# A minibinder against an Ornithobacterium rhinotracheale DUF2480 protein

The target was a DUF2480 family protein from Ornithobacterium rhinotracheale.

Target sequence: MTQIVNRVANSSLITIDLNYIFEKEISNQIINFDLKNFLKDGLILIEKDFREMLKNTNWEIYKNKYVHLYCSDEPILPGWAFLLVQCHLAPFSEFCGVGNKNDFNNAALQHYIKNMNLDDFSGKPIIIKGCGNMKINEQTYLSLIAKLQPVAKSLMYGEACSTVPLYKKK

Starting binder: NKIEKLVEKIIKILKESGDYSSAAEYVEEIAEYIYKELKKKGKSPKHIKRVIKKVRKKLENVAEQLRKKEEEKQQ

The two are predicted to dock like this:
């Protein structure tokens, strides 16, 4: 997928930039799902009415999308509201997440990392770039390490000419 | 105040819907909302607990009334 190959270093060296991956692979596939339009009188969800409206929703538009669930104006919602929407999205969407924009973006990256093809990384020395426009949290970087460590020759953090070693295969 | 008016509007919608399931499920959600809003306004914990207790009792009574109506329909 989207990887940065360092032209001035060893051709086997691979650089991963999560900021770049997000911009190229995820950000253009995000679609919002705002529960505001399902509220009775703009105030609460009535379960029977909500289920009927969800049944009549065109779910195909969410196919292969990263869906951000939220409710504008932050009304009182029952604990099951987002869960029921996820049940409808599951056959279609690539990913469904909640929270603020930053929470969603990090969860989307974690999903991408979980499903990442590792063939190009197997047996390679890998540099994980540090923060650029740092909206990527530590848990997301930990998930990347967990994914790569089993197959990588080595893991480093930083830039090609200024790295911190993290791991070397024994 | 604004919180009491909001709660009364919600109770009215729940009663008109006749939906026991929605009424029962909203009791805790409304209580949490009240807690957050009154805490944000600097109200004392004792005051907040008193308001929540009053509203919870009202909502539980509404949910019970709707449950009984649903049972009468089945008999």
């Amino acid at each position: 997928m989207t990887q940065i190959v360092n032209r001035v270093a060893n051709s086997s060296l691979i650089t991963i930039d999560l900021n770049y991956i997000f911009e190229k692979e995820i950000s253009n596939q995000i679609i919002n799902f705002d529960l505001k339009n399902f509220l009775k009188d703009g105030l609460i969800l009535i379960e029977k009415d909500f289920r009927e409206m969800l049944k009549n929703t065109n779910w195909e538009i969410y196919k292969n999308k990263y869906v951000h669930l939220y409710c504008s104006d932050e009304p009182i919602l029952p604990g099951w509201a987002f869960l029921l929407v996820q049940c409808h999205l599951a056959p279609f969407s690539e990913f469904c997440g909640v929270g603020n924009k930053n929470d969603f973006n990090n969860a989307a990256l974690q999903h991408y990392i979980k499903n990442m093809n590792l063939d190009d990384f197997s047996g390679k020395p890998i540099i994980i770039k540090g923060c650029g426009n740092m909206k990527i949290n530590e848990q997301t970087y930990l998930s990347l390490i967990a994914k790569l460590q089993p197959v990588a020759k080595s893991l480093m953090y930083g830039e090609a000419c200024s790295t911190v070693p993290l791991y070397k295969k024994k | 105040n604004k919180i009491e008016k909001l709660v009364e509007k919600i109770i009215k919608i729940l009663k008109e819907s006749g939906d026991y399931s929605s009424a029962a499920e909203y009791v805790e959600e409304i209580a949490e909302y009240i807690y957050k809003e009154l805490k944000k306004k600097g109200k004392s914990p004792k005051h907040i607990k008193r308001v929540i207790k009053k509203v919870r009792k009202k909502l539980e009574n509404v949910a019970e009334q709707l449950r009984k109506k649903e049972e009468e329909k089945q008999q």

All structures and effects on binding described here came from computational prediction, and none was measured at the bench.

## Helix 2 and the loop leading into it

The binder with S22D was predicted to bind the target far more avidly than the starting design. On binder helix 2, S22 had rested against target I46 and hydrogen bonded to the backbone of target E47. Aspartate kept both contacts, although it brought a negative charge close to that of E47. Elsewhere, binder E25 gained a hydrogen bond to the backbone of target G79, while binder S17 and D19 left I46 and binder S21 lost its hydrogen bond to E47. A carboxylate may accept a backbone hydrogen bond well enough to outweigh the repulsion, but the contacts alone did not account for so large a gain. S22D was carried forward.

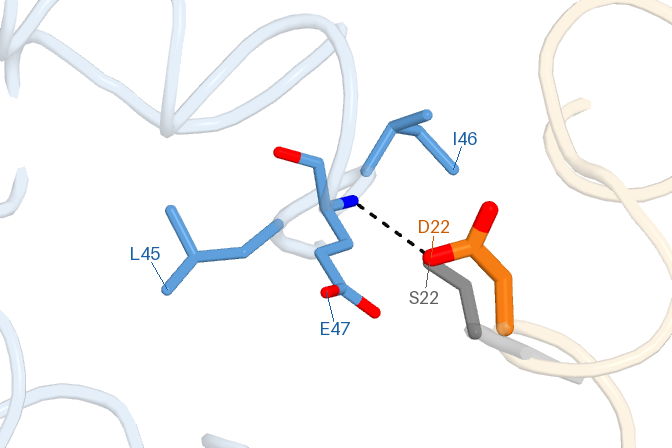
S22D beside target L45, I46 and E47, with the old side chain in gray, the new one in orange and target residues in blue. Each close-up shows one of several predicted models, with close polar atoms joined by dashes; the description keeps to bonds found in a majority of the models.

The next mutant, E29L+Y33H, seemed to help binding in the model. Farther along helix 2, E29 had touched target L77 and P78 and bonded to the backbone of G79, whereas leucine kept only P78. Histidine at 33 lay against target I76, as the tyrosine had. Binder E25 traded its bond to G79 for one to target W80, and binder Y26 lost contact with P78. Leucine plausibly suited this nonpolar stretch better than a charged residue, but neither substitution was tested alone, so the credit could not be divided. Both were kept.

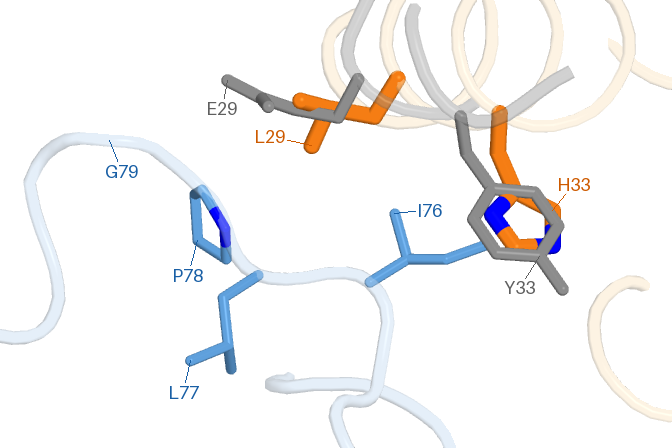
E29L+Y33H with target I76, L77, P78 and G79.

Swapped into the best design so far, D19S boosted predicted binding. Neither residue at this binder loop position made a lasting contact with the target. On helix 1, however, I10 picked up target L43 and S17 returned to target I46, while binder Y26 lost its hydrogen bond to the backbone of target I76. The benefit was probably indirect, perhaps from a loop that settled differently or from less negative charge near binder D22. D19S joined the earlier substitutions.

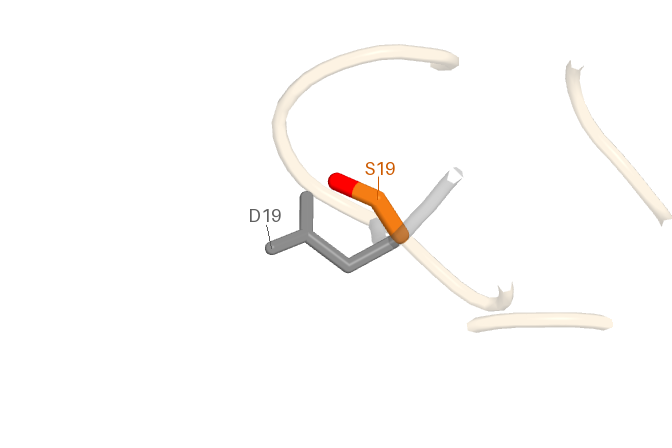
D19S in the binder loop, with no target residue near enough to be drawn.

## Helix 1 against the target's K40 to I46 loop

With I13L, the binder was expected to bind about as avidly as the best design so far. I13 reached from helix 1 to target K40, D41, L43, I44 and I46, and leucine held all of these except I46. Binder E16 formed a salt bridge with target K40, binder Y26 regained its bond to I76, and binder L29 reached target L77, but binder I10 lost L43. The gains and losses apparently cancelled, and isoleucine stayed.

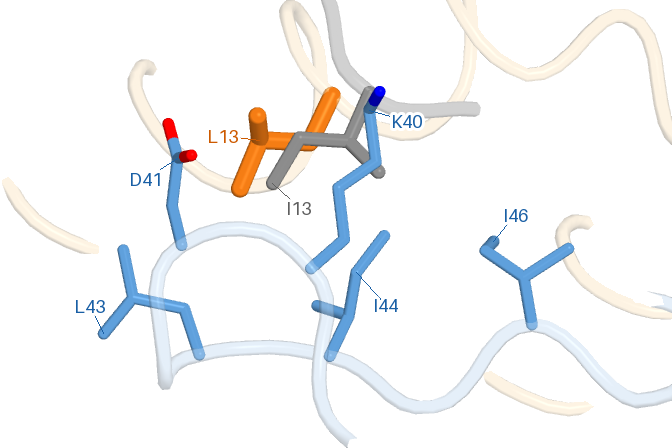
I13L among target K40, D41, L43, I44 and I46.

The pair I13L+K73A looked neutral for computed binding. Leucine reproduced the rearrangement it had caused alone, and position 73, on binder helix 3, had no stable contact with the target as either lysine or alanine. That lysine therefore seemed to matter little, and neither substitution was adopted.

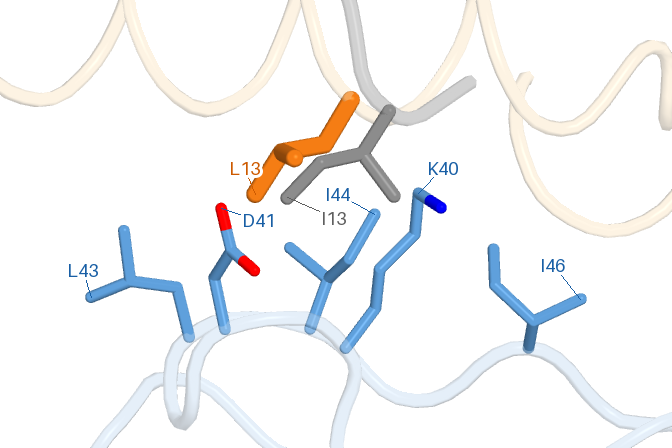
I13L from the I13L+K73A mutant, with target K40, D41, L43, I44 and I46.

Placed in the best design so far, I13F severely impaired predicted binding. Phenylalanine touched the same target residues as leucine and likewise missed I46, so that loss could not explain the difference. Binder I10 came away from target L43, and binder E25 shifted its packing from target W80 to P78. New hydrogen bonds from binder S17 to target K40 and from binder Y26 to the I76 backbone did not compensate. The rigid ring was probably too bulky for a site that accepted either aliphatic side chain, and I13 was retained.

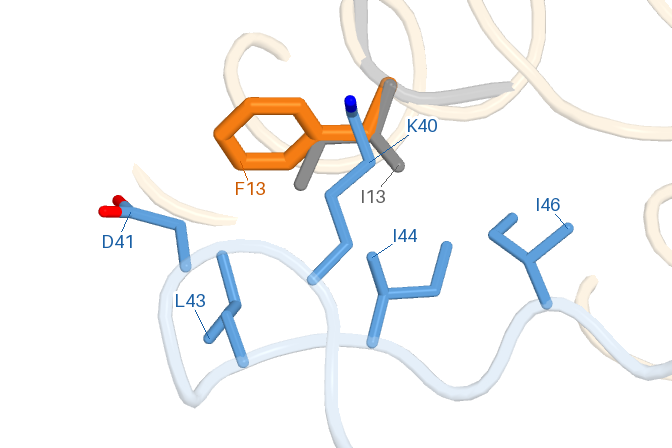
I13F among target K40, D41, L43, I44 and I46.

## Helix 2 near target E47 and W80

The E25K binder was predicted to bind less avidly than the best design so far. E25 had both leaned on target W80 and hydrogen bonded to it, while lysine turned to form a salt bridge with target E47. Binder Y26 and L29 gained contacts around target I76 and L77, but on helix 1, I10 lost target L43 and S17 lost target I46. The new charge pair apparently did not repay the departure from W80 and the looser helix 1, so the substitution was dropped.

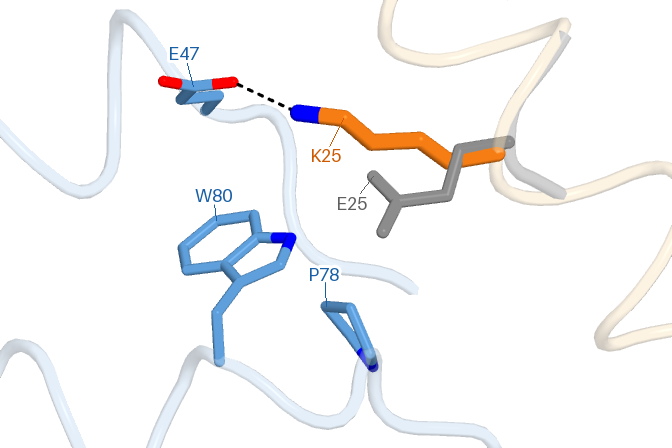
E25K with target E47, P78 and W80.

D22N seemed to hurt binding in the prediction. Asparagine preserved the contacts with target I46 and the E47 backbone, removed the like-charge pairing and added a hydrogen bond to the backbone of target L45. Binder Y26 also recovered its bond to target I76. On contacts alone this would have looked like an improvement. Since aspartate outperformed both serine and asparagine, a reasonable inference was that the target backbone here preferred a charged acceptor, even with E47 nearby. D22 stayed.

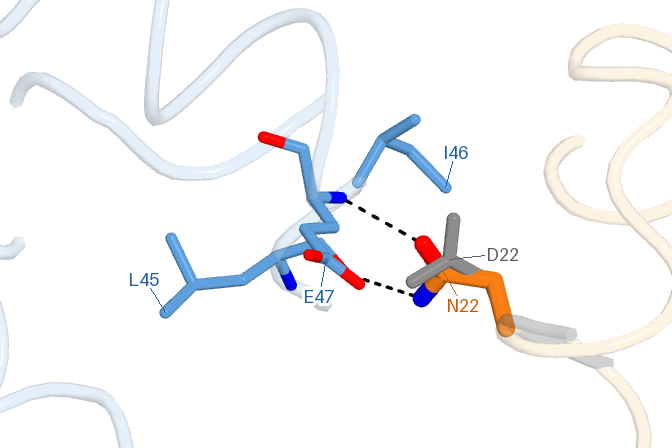
D22N beside target L45, I46 and E47.

Introducing E25M+K40R left predicted binding essentially unaltered. Methionine gave up the hydrogen bond to target W80 but lay against both that ring and target P78, while binder I10 lost target L43. The binder's own K40, on helix 2, made no persistent target contact, and neither did the arginine. Unlike lysine at 25, methionine stayed with W80, which may be why it was tolerated. The pair was not taken forward.

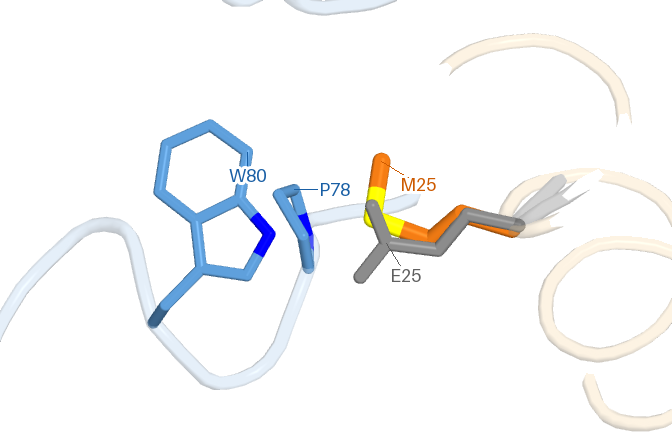
E25M from the E25M+K40R mutant, with target P78 and W80.

## Across helices 1 and 2

The binder carrying S17A was expected to hold the target about as well as the best design so far. S17 on helix 1 had sat against target I46, and alanine only grazed target K40, I46 and D49. Binder E25 gained target P78 as binder I10 lost target L43. The serine hydroxyl thus appeared dispensable, but removing it offered nothing, and S17 remained.

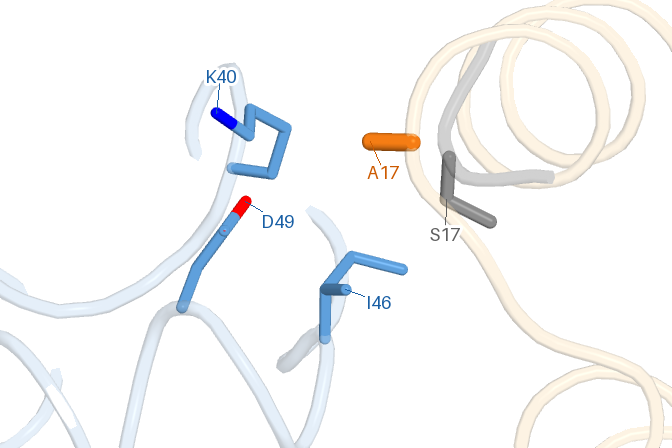
S17A near target K40, I46 and D49.

Y26I+H33M appeared to hurt modelled binding badly. From helix 2, Y26 had bridged two target loops, touching I44, L45 and I76 and hydrogen bonding to the L45 backbone. Isoleucine reached only I44. Methionine at 33 kept the histidine's contact with I76. Binder E25 and L29 gained target P78 and I76 respectively, and binder I10 lost target L43. Losing the tyrosine's reach and hydroxyl was the likelier cause, although this mutant did not isolate it. Both substitutions were discarded.

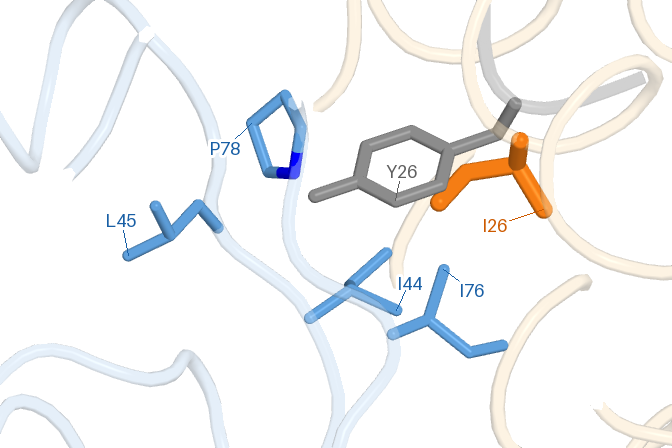
Y26I from the Y26I+H33M mutant, with target I44, L45, I76 and P78.

Swapped in alone, E25M did not appreciably alter predicted binding. Methionine again covered target P78 and W80 without the glutamate's hydrogen bond, while binder I10 and S17 slipped off target L43 and I46. Added nonpolar contact seemed a fair exchange for the polar one, and the result suggested that K40R had been silent in the earlier pair. E25 was kept.

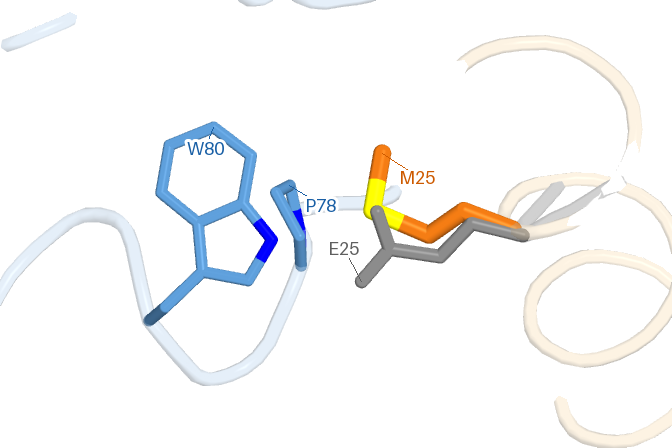
E25M with target P78 and W80.

The I11V binder was computed to bind about as avidly as the best design so far. Position 11 lay on helix 1 but did not engage the target with either side chain. Binder L6 gained target L43, and binder E25 no longer rested against target W80, though their hydrogen bond persisted. Trimming a methyl group outside the interface apparently mattered little, and the substitution was left out.

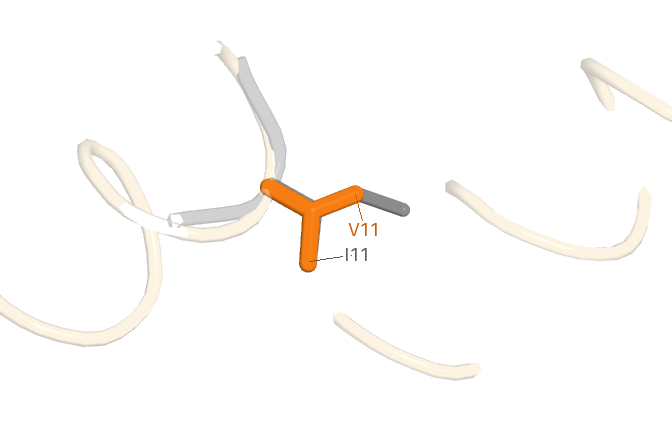
I11V on binder helix 1, with no target residue near enough to be drawn.

S17I+Y26I looked very damaging to predicted binding. Binder S17 had touched target I46, and binder Y26 had spanned target I44, L45 and I76, but the mutant could not be placed reliably on the target, so its contacts could not be read. Both mutants containing Y26I had now fared much worse, which pointed toward the tyrosine, though a contribution from the bulkier residue at 17 could not be excluded. Neither substitution was kept.

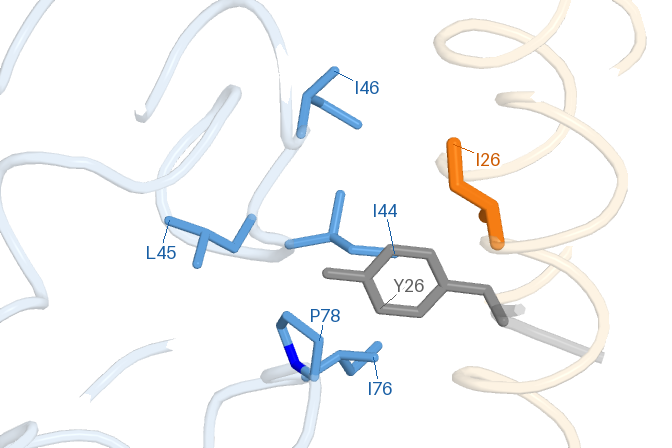
Y26I from the S17I+Y26I mutant, with target I44, L45, I46, I76 and P78.

Added to the best design so far, E25M+K41R made no real difference to expected binding. Methionine once more replaced the hydrogen bond to target W80 with nonpolar contact across P78 and W80. Binder position 41, on helix 2, had no settled target partner as lysine or arginine, and the rest of the interface was unchanged. The pair was not adopted.

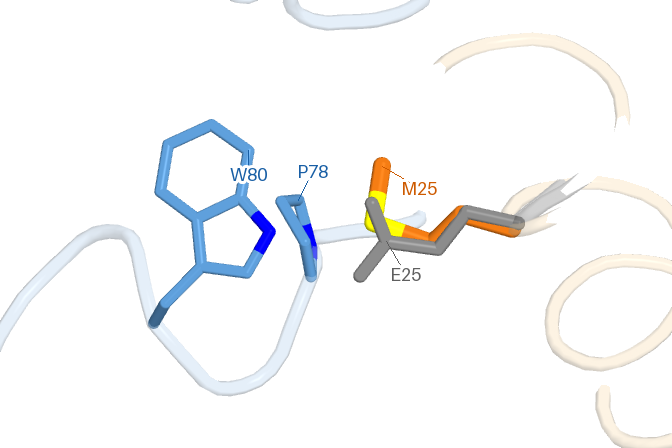
E25M from the E25M+K41R mutant, with target P78 and W80.

## The whole interface

The best design overall was S22D+E29L+Y33H+D19S. It was predicted to bind far better than the starting design, and its interface was modelled with confidence.

Final binder: NKIEKLVEKIIKILKESGSYSDAAEYVELIAEHIYKELKKKGKSPKHIKRVIKKVRKKLENVAEQLRKKEEEKQQ

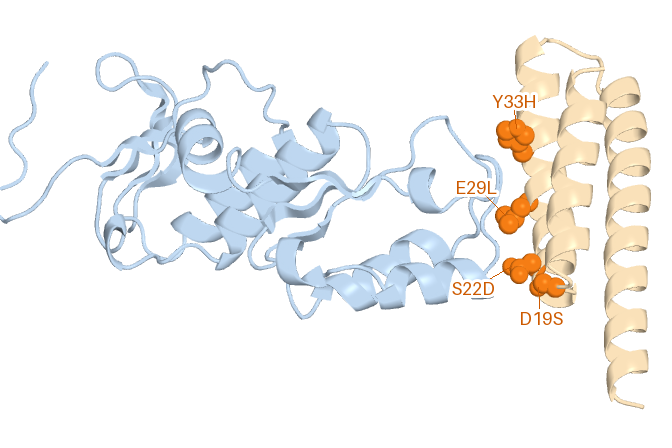
The final complex, with the target in pale blue, the binder in pale orange and side chains that differ from the start as orange spheres.

The predictions favored a binder that covered the target's hydrophobic loop residues and hydrogen bonded to the backbone beside them. On helix 1, K9, I10, I13 and L14 covered target L43 and I44, with a small residue at 17 near target I46. Position 13 did best with isoleucine or leucine. On helix 2, the preferred residues were aspartate at 22, against the target E47 backbone, and, judging from paired substitutions, tyrosine at 26, bridging target I44, L45 and I76. Position 25 accepted glutamate or methionine, both of which engaged target W80. L29 and H33 were favored as a pair over target P78 and I76, and serine was preferred to aspartate at loop position 19.

The predictions argued against phenylalanine at 13, lysine at 25, asparagine or serine at 22, and probably isoleucine at 26. An extra salt bridge or hydrogen bond was no guarantee of better predicted binding, and the substitutions at binder positions 11, 40, 41 and 73, away from the target, brought no evident benefit.